The target is a PadR N-terminal domain-containing transcription regulator from Balneolaceae.

Target sequence: MKLLTRTEEFILLAVWKLRDDAYSIPIQEKLNEITDKDWSLGGIYMPLERLEKRGFLKSQLSDSTPERGGRQKRIYSLTPSGKEALHHAYEVQQAIWQGVPQLLFGGN

Starting binder sequence: NNEEEEAEAANEPFDPEIAVGLAIRMYELYEELGIEEVLQFISDVSPRSKMYDPLLRVALELAALDARRRAAAQ

This is the structural model for those sequences.
Amino acid sequence: MKLLTRTEEFILLAVWKLRDDAYSIPIQEKLNEITDKDWSLGGIYMPLERLEKRGFLKSQLSDSTPERGGRQKRIYSLTPSGKEALHHAYEVQQAIWQGVPQLLFGGN
Amino acid sequence: NNEEEEAEAANEPFDPEIAVGLAIRMYELYEELGIEEVLQFISDVSPRSKMYDPLLRVALELAALDARRRAAAQ
């Protein structure tokens, strides 16, 4: 299995954390929170499209109603393949950090 | 580093399926958040990317549509 890039990993995790609220603005806000970095929508939509094409994400437009004037939102969710890719990334991280003493980080 | 990110964008091959998907996302973004967010979107795409020119054309089409809608609302 080919490793996720750091950006792909962060996006898949943000989508998972958001559950059924994973659309453009909440994904951006979640990424800013996780990484302490200012993400742009352009920088998010490109990897979202690539991840969906690779079968790691799926998306659908939400329903809207004319009475509320609401706009449809494209909601993303992880596929089984997307969850497997995250699990693999997690396993690699555990292997990379195995044997690194906690004292490197000040003990906790 | 911006130079490295721009070089990586320039090396990315053109993918027509991704381009179509992004065009659709830009129309959805316009309907959801308005033209200002579409302009921000295109400003974040590297001008060296093979995606830039097709997406810029979409942004310009949406800007023209927006201008017509604003004029009609007057």

Every structure and binding outcome here is a prediction from a computed model of the interface, not a measurement.

## Candidate 1

What does R25P do to the starting binder, the first incumbent?

Prediction: Modelled affinity decreases sharply, and the incumbent stays. In the binder's second helix, R25 lies against target Y45, E49 and R74, forming a salt bridge with E49 despite the like charge of R74 nearby. The variant has no reliable placement. Proline removes the charge and tends to break helices, and either effect could be responsible.

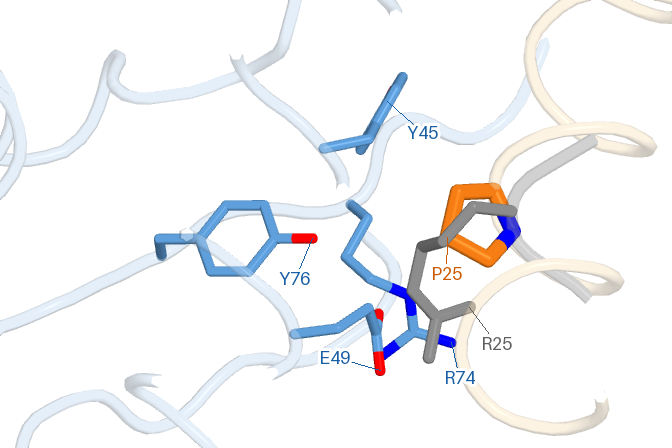
R25P is overlaid on the earlier pose near target Y45, E49, R74 and Y76, with the old side chain gray, the new one orange and target residues blue. These views use one predicted model apiece and draw its polar contacts as dashes; only those that persist from model to model count as bonds in the text.

## Candidate 2

How does E12D + I18L + R25M compare?

Prediction: It is predicted to bind far more weakly and is dropped. Binder E12, in a loop, pairs with target R50, while I18, in the second helix, rests on target E49, R50 and K53. Aspartate shortens the acid, leucine moves the branch point, and methionine cannot pair with target E49. With no convincing pose, their effects cannot be separated.

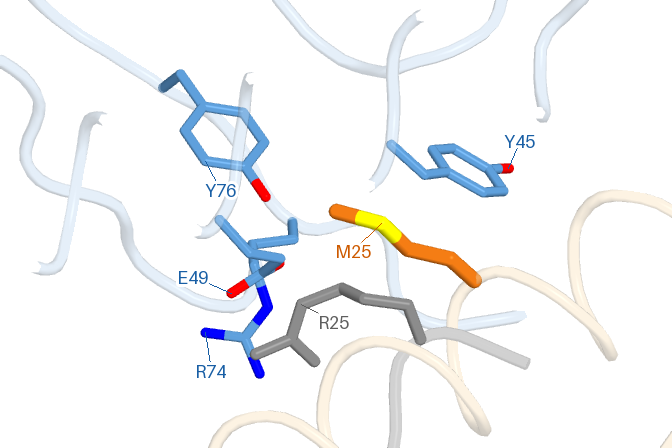
R25M is shown with target Y45, E49, R74 and Y76.

## Candidate 3

What follows from I18R + R25H?

Prediction: The modelled interface deteriorates severely, leaving no dependable pose and the same incumbent. Arginine at binder position 18 would bring a positive charge near target R50 and K53. Histidine, shorter than arginine and mostly neutral, is probably a poor partner for target E49. Either swap could account for the loss.

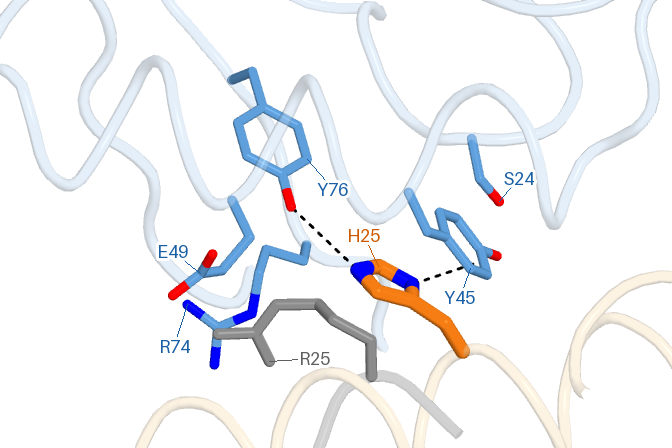
R25H appears beside target S24, Y45, E49, R74 and Y76.

## Candidate 4

What is the effect of A9W?

Prediction: Predicted affinity increases greatly, and this becomes the incumbent. A9, in the binder's first helix, has no lasting contact with the target. W9 covers target G42 and M46 and hydrogen-bonds to the G42 backbone. Glycine leaves the helix surface open, which plausibly suits a broad ring with a hydrogen-bond donor. Neighbours engage too: binder E5 hydrogen-bonds to target S40 and touches G43, and binder E12 reaches target M46.

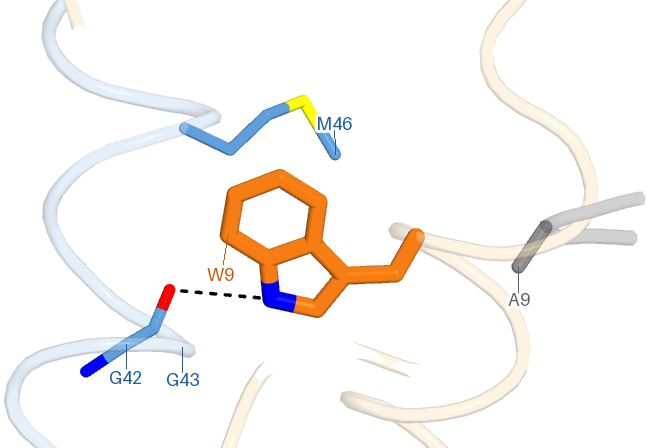
A9W is drawn with target G42, G43 and M46.

## Candidate 5

Does E28Q change the picture?

Prediction: The swap is expected to hurt badly and is not kept. Binder E28, in the second helix, lies against target R74 in a salt bridge; glutamine offers only a neutral hydrogen bond. The binder's N-terminus gains contacts with target K37, D38 and W39, but W9 loses its backbone hydrogen bond and binder L33 leaves target I25. The charge pair may help hold the whole binder in position.

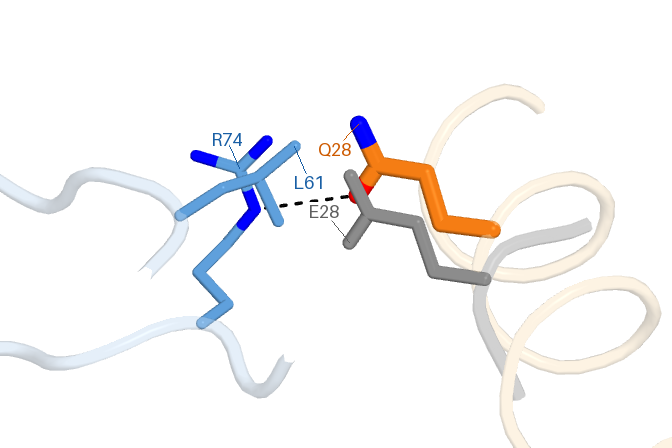
E28Q is shown with target L61 and R74.

## Candidate 6

How does E12L + F41Y fare?

Prediction: Binding is predicted to be much weaker, so the incumbent holds. Binder E12 touches target M46 and pairs with R50, a pairing leucine cannot make. Binder F41, in the third helix, sits on target L41, G42 and Y45, where tyrosine would have to fit an extra hydroxyl. The model finds no firm pose to distinguish these explanations.

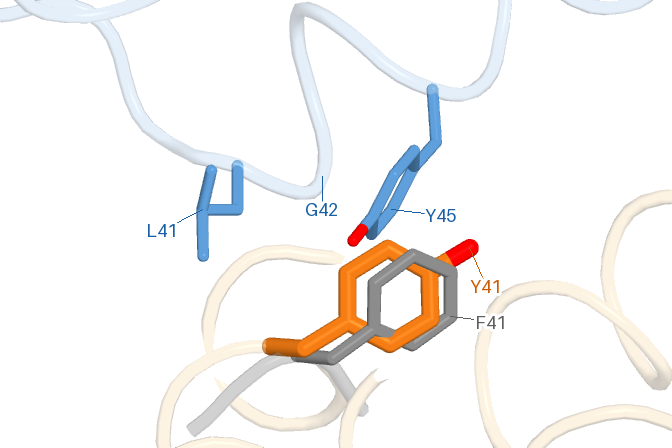
F41Y appears with target L41, G42 and Y45.

## Candidate 7

What happens with L29M + F41N?

Prediction: The pair is predicted to impair binding severely and is discarded. In the binder's second helix, M29 presses on target L41 and Y45, which L29 only grazes, and binder E37 also reaches target L41. However, N41 trades the phenyl ring's packing for a hydrogen bond to the target G42 backbone. Binder W9 loses its hold on G42, and binder D44 slips off target S40. The new contacts apparently cannot replace the lost coverage.

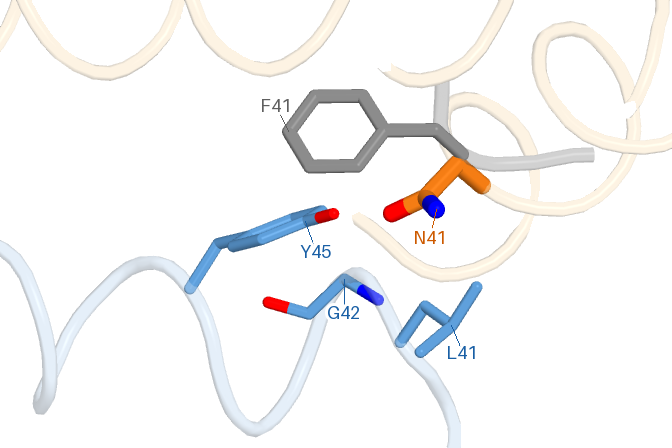
F41N is drawn beside target L41, G42 and Y45.

## Candidate 8

Where does E8G + R25L leave the design?

Prediction: Modelled affinity decreases steeply, with no credible pose, and the incumbent remains. Binder E8, in the first helix, pairs with target R50; glycine removes that charge and may loosen the helix. Binder R25 now bridges target E49 and E52 and hydrogen-bonds to Y76, which leucine cannot do. Every replacement of R25 so far accompanies a large loss, suggesting that arginine matters, although only proline is tested alone.

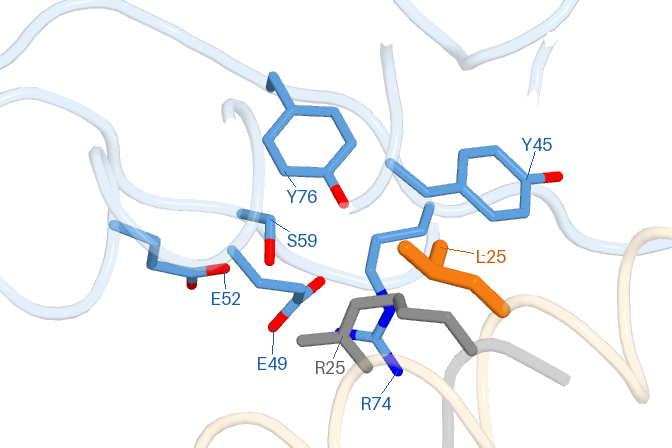
R25L is shown among target Y45, E49, E52, S59, R74 and Y76.

## Candidate 9

What comes of shortening the acids in E4D + E28D?

Prediction: This candidate is predicted to bind more weakly and is set aside. Binder E4, in the first helix, only brushes target K37, and D4 has no persistent contact. D28 keeps the salt bridge to target R74 but loses the packing that glutamate provides. Reach may therefore matter alongside charge, though neither swap is isolated.

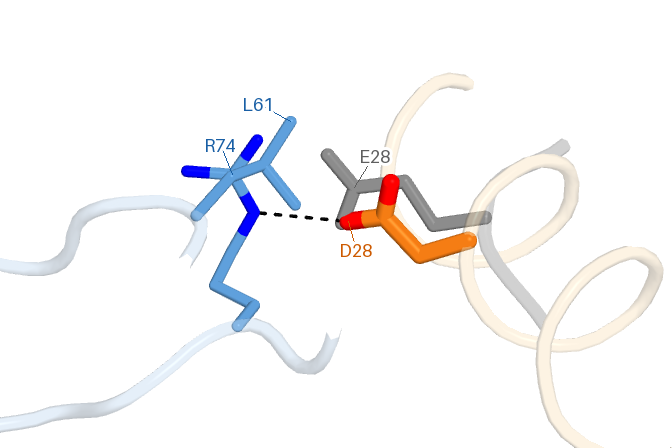
E28D appears with target L61 and R74.

## Candidate 10

How does the interface respond to L22D?

Prediction: The modelled interface deteriorates drastically, and the swap is rejected. Binder L22, in the second helix, nestles against target Y45, M46 and E49. Aspartate would put a negative charge against nonpolar surface and beside another acid, a likely reason the variant cannot be placed with confidence.

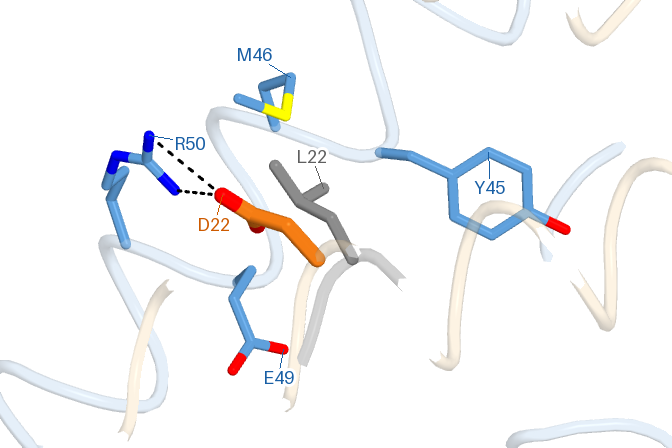
L22D is drawn with target Y45, M46, E49 and R50.

## Candidate 11

What do the aromatic swaps D15W + E17Y bring?

Prediction: They are expected to hurt greatly, and the incumbent is unchanged. Binder D15, in the loop, and E17, in the second helix, both form salt bridges with target K53. Aromatic rings can lie against lysine, but these swaps remove its acidic partners and add bulk, which may explain why no clear pose emerges.

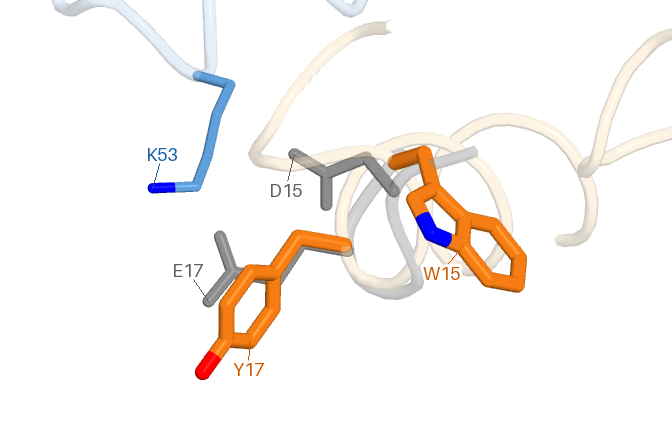
E17Y and D15W are shown with target K53.

## Candidate 12

What is the outcome of Q40N + D44G + M51Y?

Prediction: Predicted affinity increases, and all three swaps enter the incumbent. In the binder's third helix, neither Q40 nor N40 makes a steady contact, and G44 only skims target S40, where D44 rested. In the fourth helix, Y51 reaches target M46, which M51 no longer reliably touches. Binder E4, E5 and E8 also settle against target K37, W39 and T7, respectively. Added aromatic packing or room for the first helix could explain the gain, but no single swap can be credited.

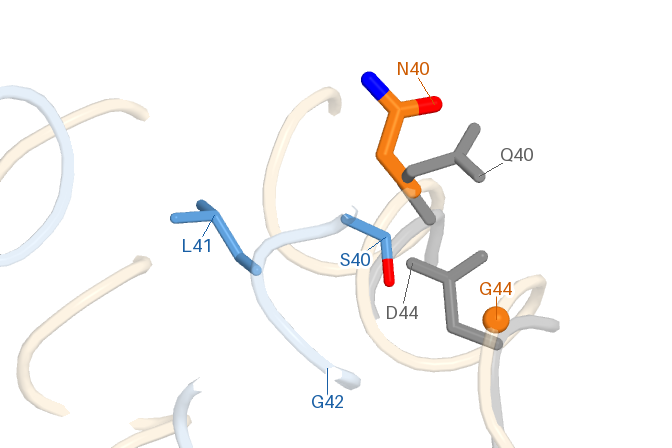
D44G and Q40N appear near target S40, L41 and G42.

## Candidate 13

How does E32S + F41M measure up?

Prediction: It is predicted to bind more tightly and takes over as incumbent. Binder E32, in the second helix, hydrogen-bonds to target S24 and leans on K73, whereas S32 only brushes target R71, Q72 and K73. Binder M41 preserves the packing on target G42 and Y45. Binder L29 gains contact with Y45, while L22 loses packing on target M46 and R25 on target E49. Flexible methionine may let the helices settle differently, but the contacts do not clearly explain the gain.

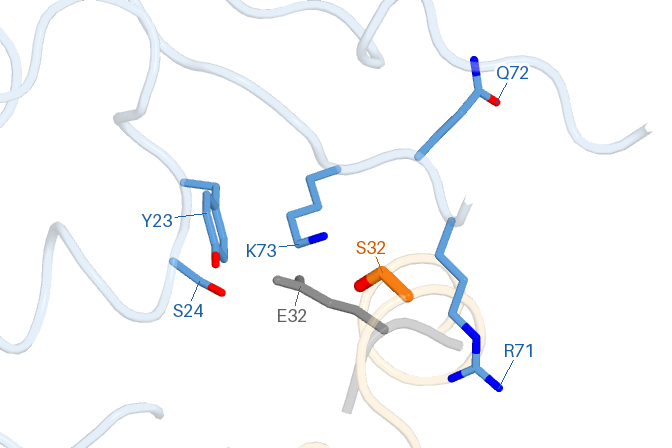
E32S is drawn with target Y23, S24, R71, Q72 and K73.

## Candidate 14

What difference does I18M make?

Prediction: Modelled affinity is essentially unchanged, so I18 stays. Binder M18 keeps isoleucine's contacts with target M46, E49 and K53 and adds R50. Either nonpolar side chain seems able to cover this patch, much of it probably the hydrocarbon stems of charged residues.

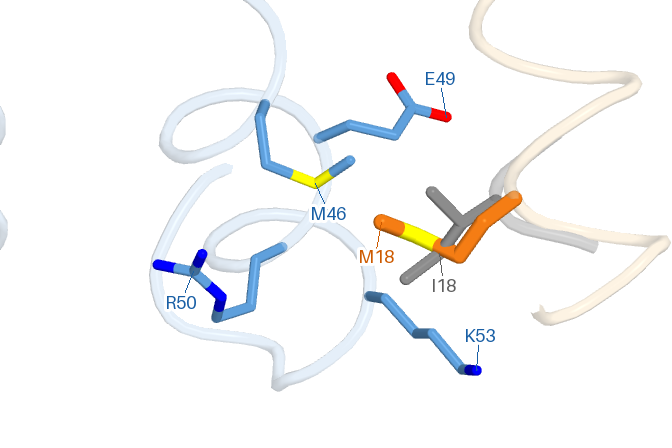
I18M is shown with target M46, E49, R50 and K53.

## Candidate 15

What about P54Q?

Prediction: The swap is predicted to impair binding heavily and is not adopted. Binder P54, in the fourth helix, has no regular contact with the target, yet the variant lacks a trustworthy pose. Contacts do not explain this; proline may help set the binder's own shape.

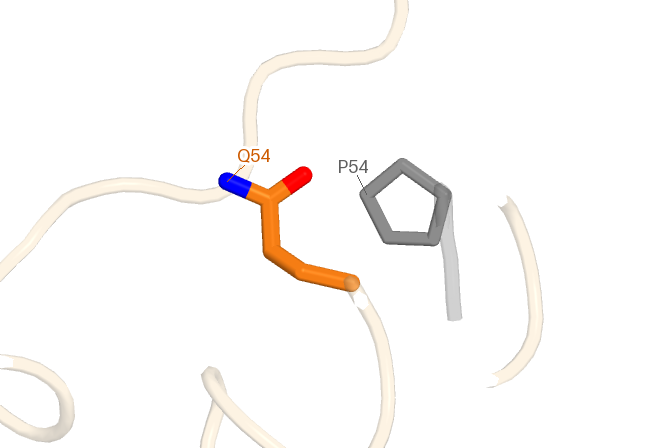
P54Q is overlaid on the earlier pose, with no target residue close enough to draw.

## Candidate 16

How does trimming a side chain with E4A play out?

Prediction: The modelled interface is about as good as before, and the incumbent keeps E4. Alanine gives up what is now a salt bridge to target K37 but still touches target W39, while binder E8 gains a hydrogen bond to target T7. The bridge appears dispensable, perhaps because it lies at the exposed edge.

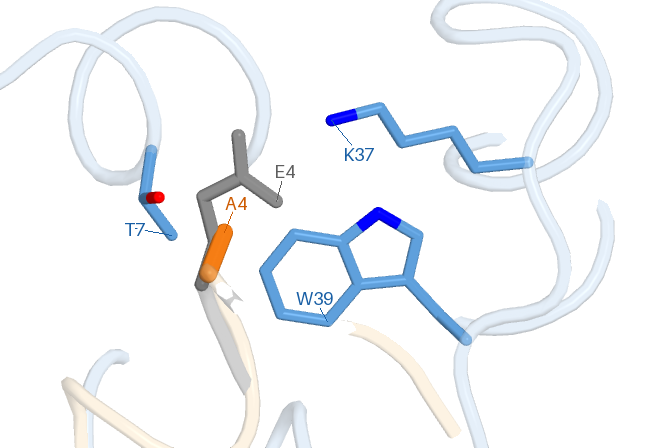
E4A appears with target T7, K37 and W39.

## Candidate 17

And what does E37A do?

Prediction: Predicted affinity holds steady, and the incumbent is retained. Binder E37, in the third helix, rests on target L41, which alanine hardly reaches. Meanwhile, binder L33 picks up contact with target K73. Either the lost packing matters little or the new contact offsets it.

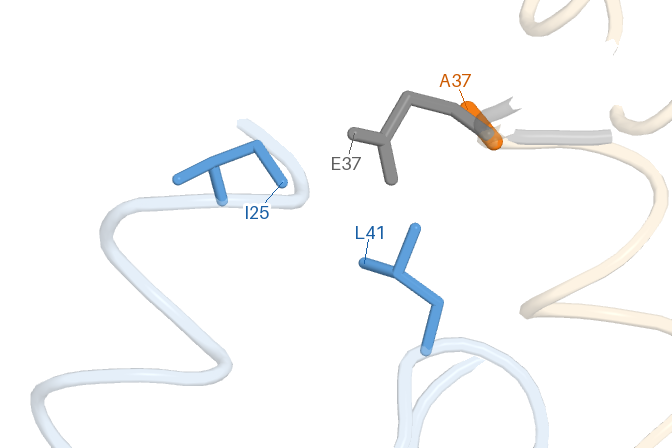
E37A is drawn beside target I25 and L41.

## Candidate 18

What results from E12Q + D15W + E37Y?

Prediction: The combination is predicted to bind far more weakly, has no settled pose and is dropped. The swaps in the binder's loop remove the acids that pair with target R50 and K53, while Y37 adds bulk near target L41. Earlier candidates altering E12 or D15 also fare badly, which casts suspicion on the loop, though each carries other swaps.

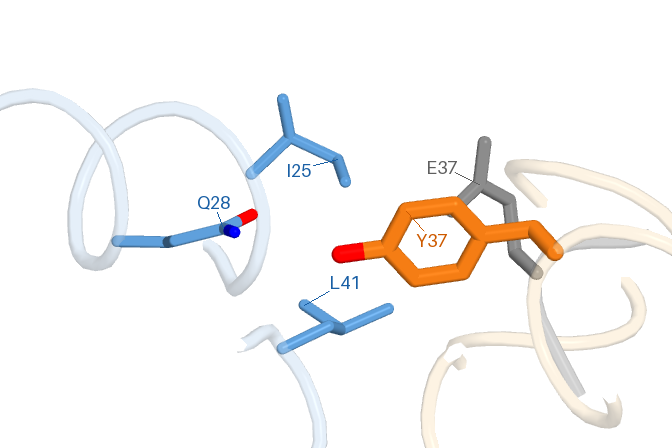
E37Y is overlaid on the earlier pose near target I25, Q28 and L41.

## Candidate 19

What does L29M do on its own?

Prediction: It is expected to hurt, so L29 stays. Binder L29 now contacts both target L41 and Y45, but methionine holds only Y45. Binder E17 and L22 gain packing on target K53 and M46, respectively, yet W9 loses its hydrogen bond to target G42. That bond also disappears with L29M + F41N, suggesting that methionine here shifts how the binder sits.

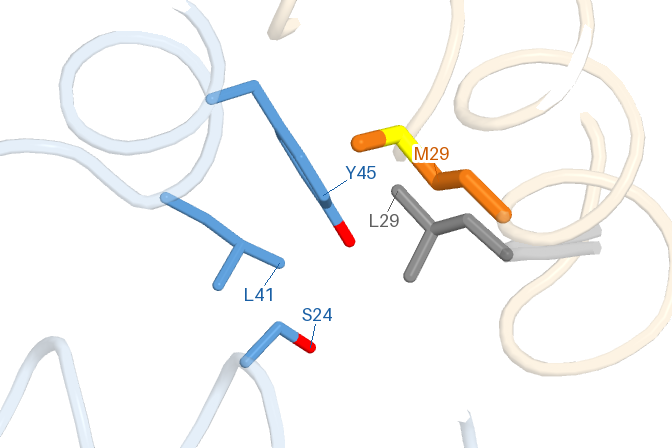
L29M is shown with target S24, L41 and Y45.

## The final design

Candidate 13 is the best overall, carrying A9W + E32S + Q40N + F41M + D44G + M51Y. It has a confidently modelled interface and is predicted to bind far more tightly than the starting design.

Final sequence: NNEEEEAEWANEPFDPEIAVGLAIRMYELYESLGIEEVLNMISGVSPRSKYYDPLLRVALELAALDARRRAAAQ

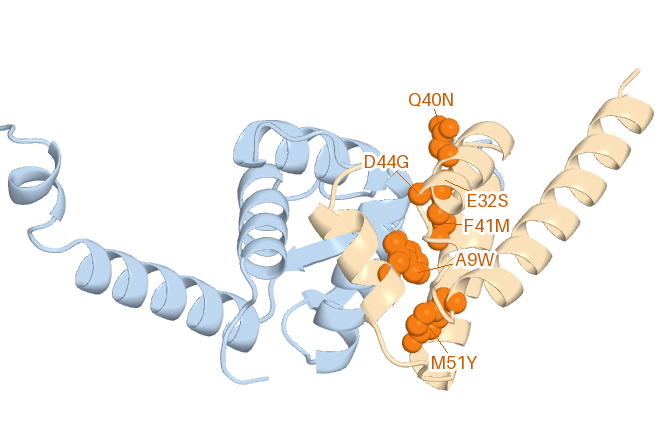
The whole final complex shows the target in pale blue and the binder in pale orange, with side chains that differ from the start as orange spheres.

## What this target wants

The predictions favor nonpolar coverage of target L41, G42, Y45 and M46. Binder W9 has the clearest support, combining a broad ring with a hydrogen bond to the G42 backbone. Around it, they favor leucine at binder positions 22 and 29 and isoleucine or methionine at 18. Methionine at 41 and tyrosine at 51 also fit, although both arrive with other swaps.

Around this core, the models favor complementary charges. Binder R25 pairs with target E49 and E52, and binder E28 with target R74. Binder E8 and E12 meet target R50, and binder D15 and E17 meet target K53, though these acids are tested only in combinations. Binder positions 4 and 37 tolerate alanine.

The predictions argue against an acid at binder position 22, proline at 25, a neutral amide at 28, methionine at 29 and glutamine in place of P54. More tentatively, they disfavor stripping the loop's acids or placing a small polar residue at 41. Extra contacts alone do not ensure tighter predicted binding, particularly when W9 loses its hydrogen bond in the exchange.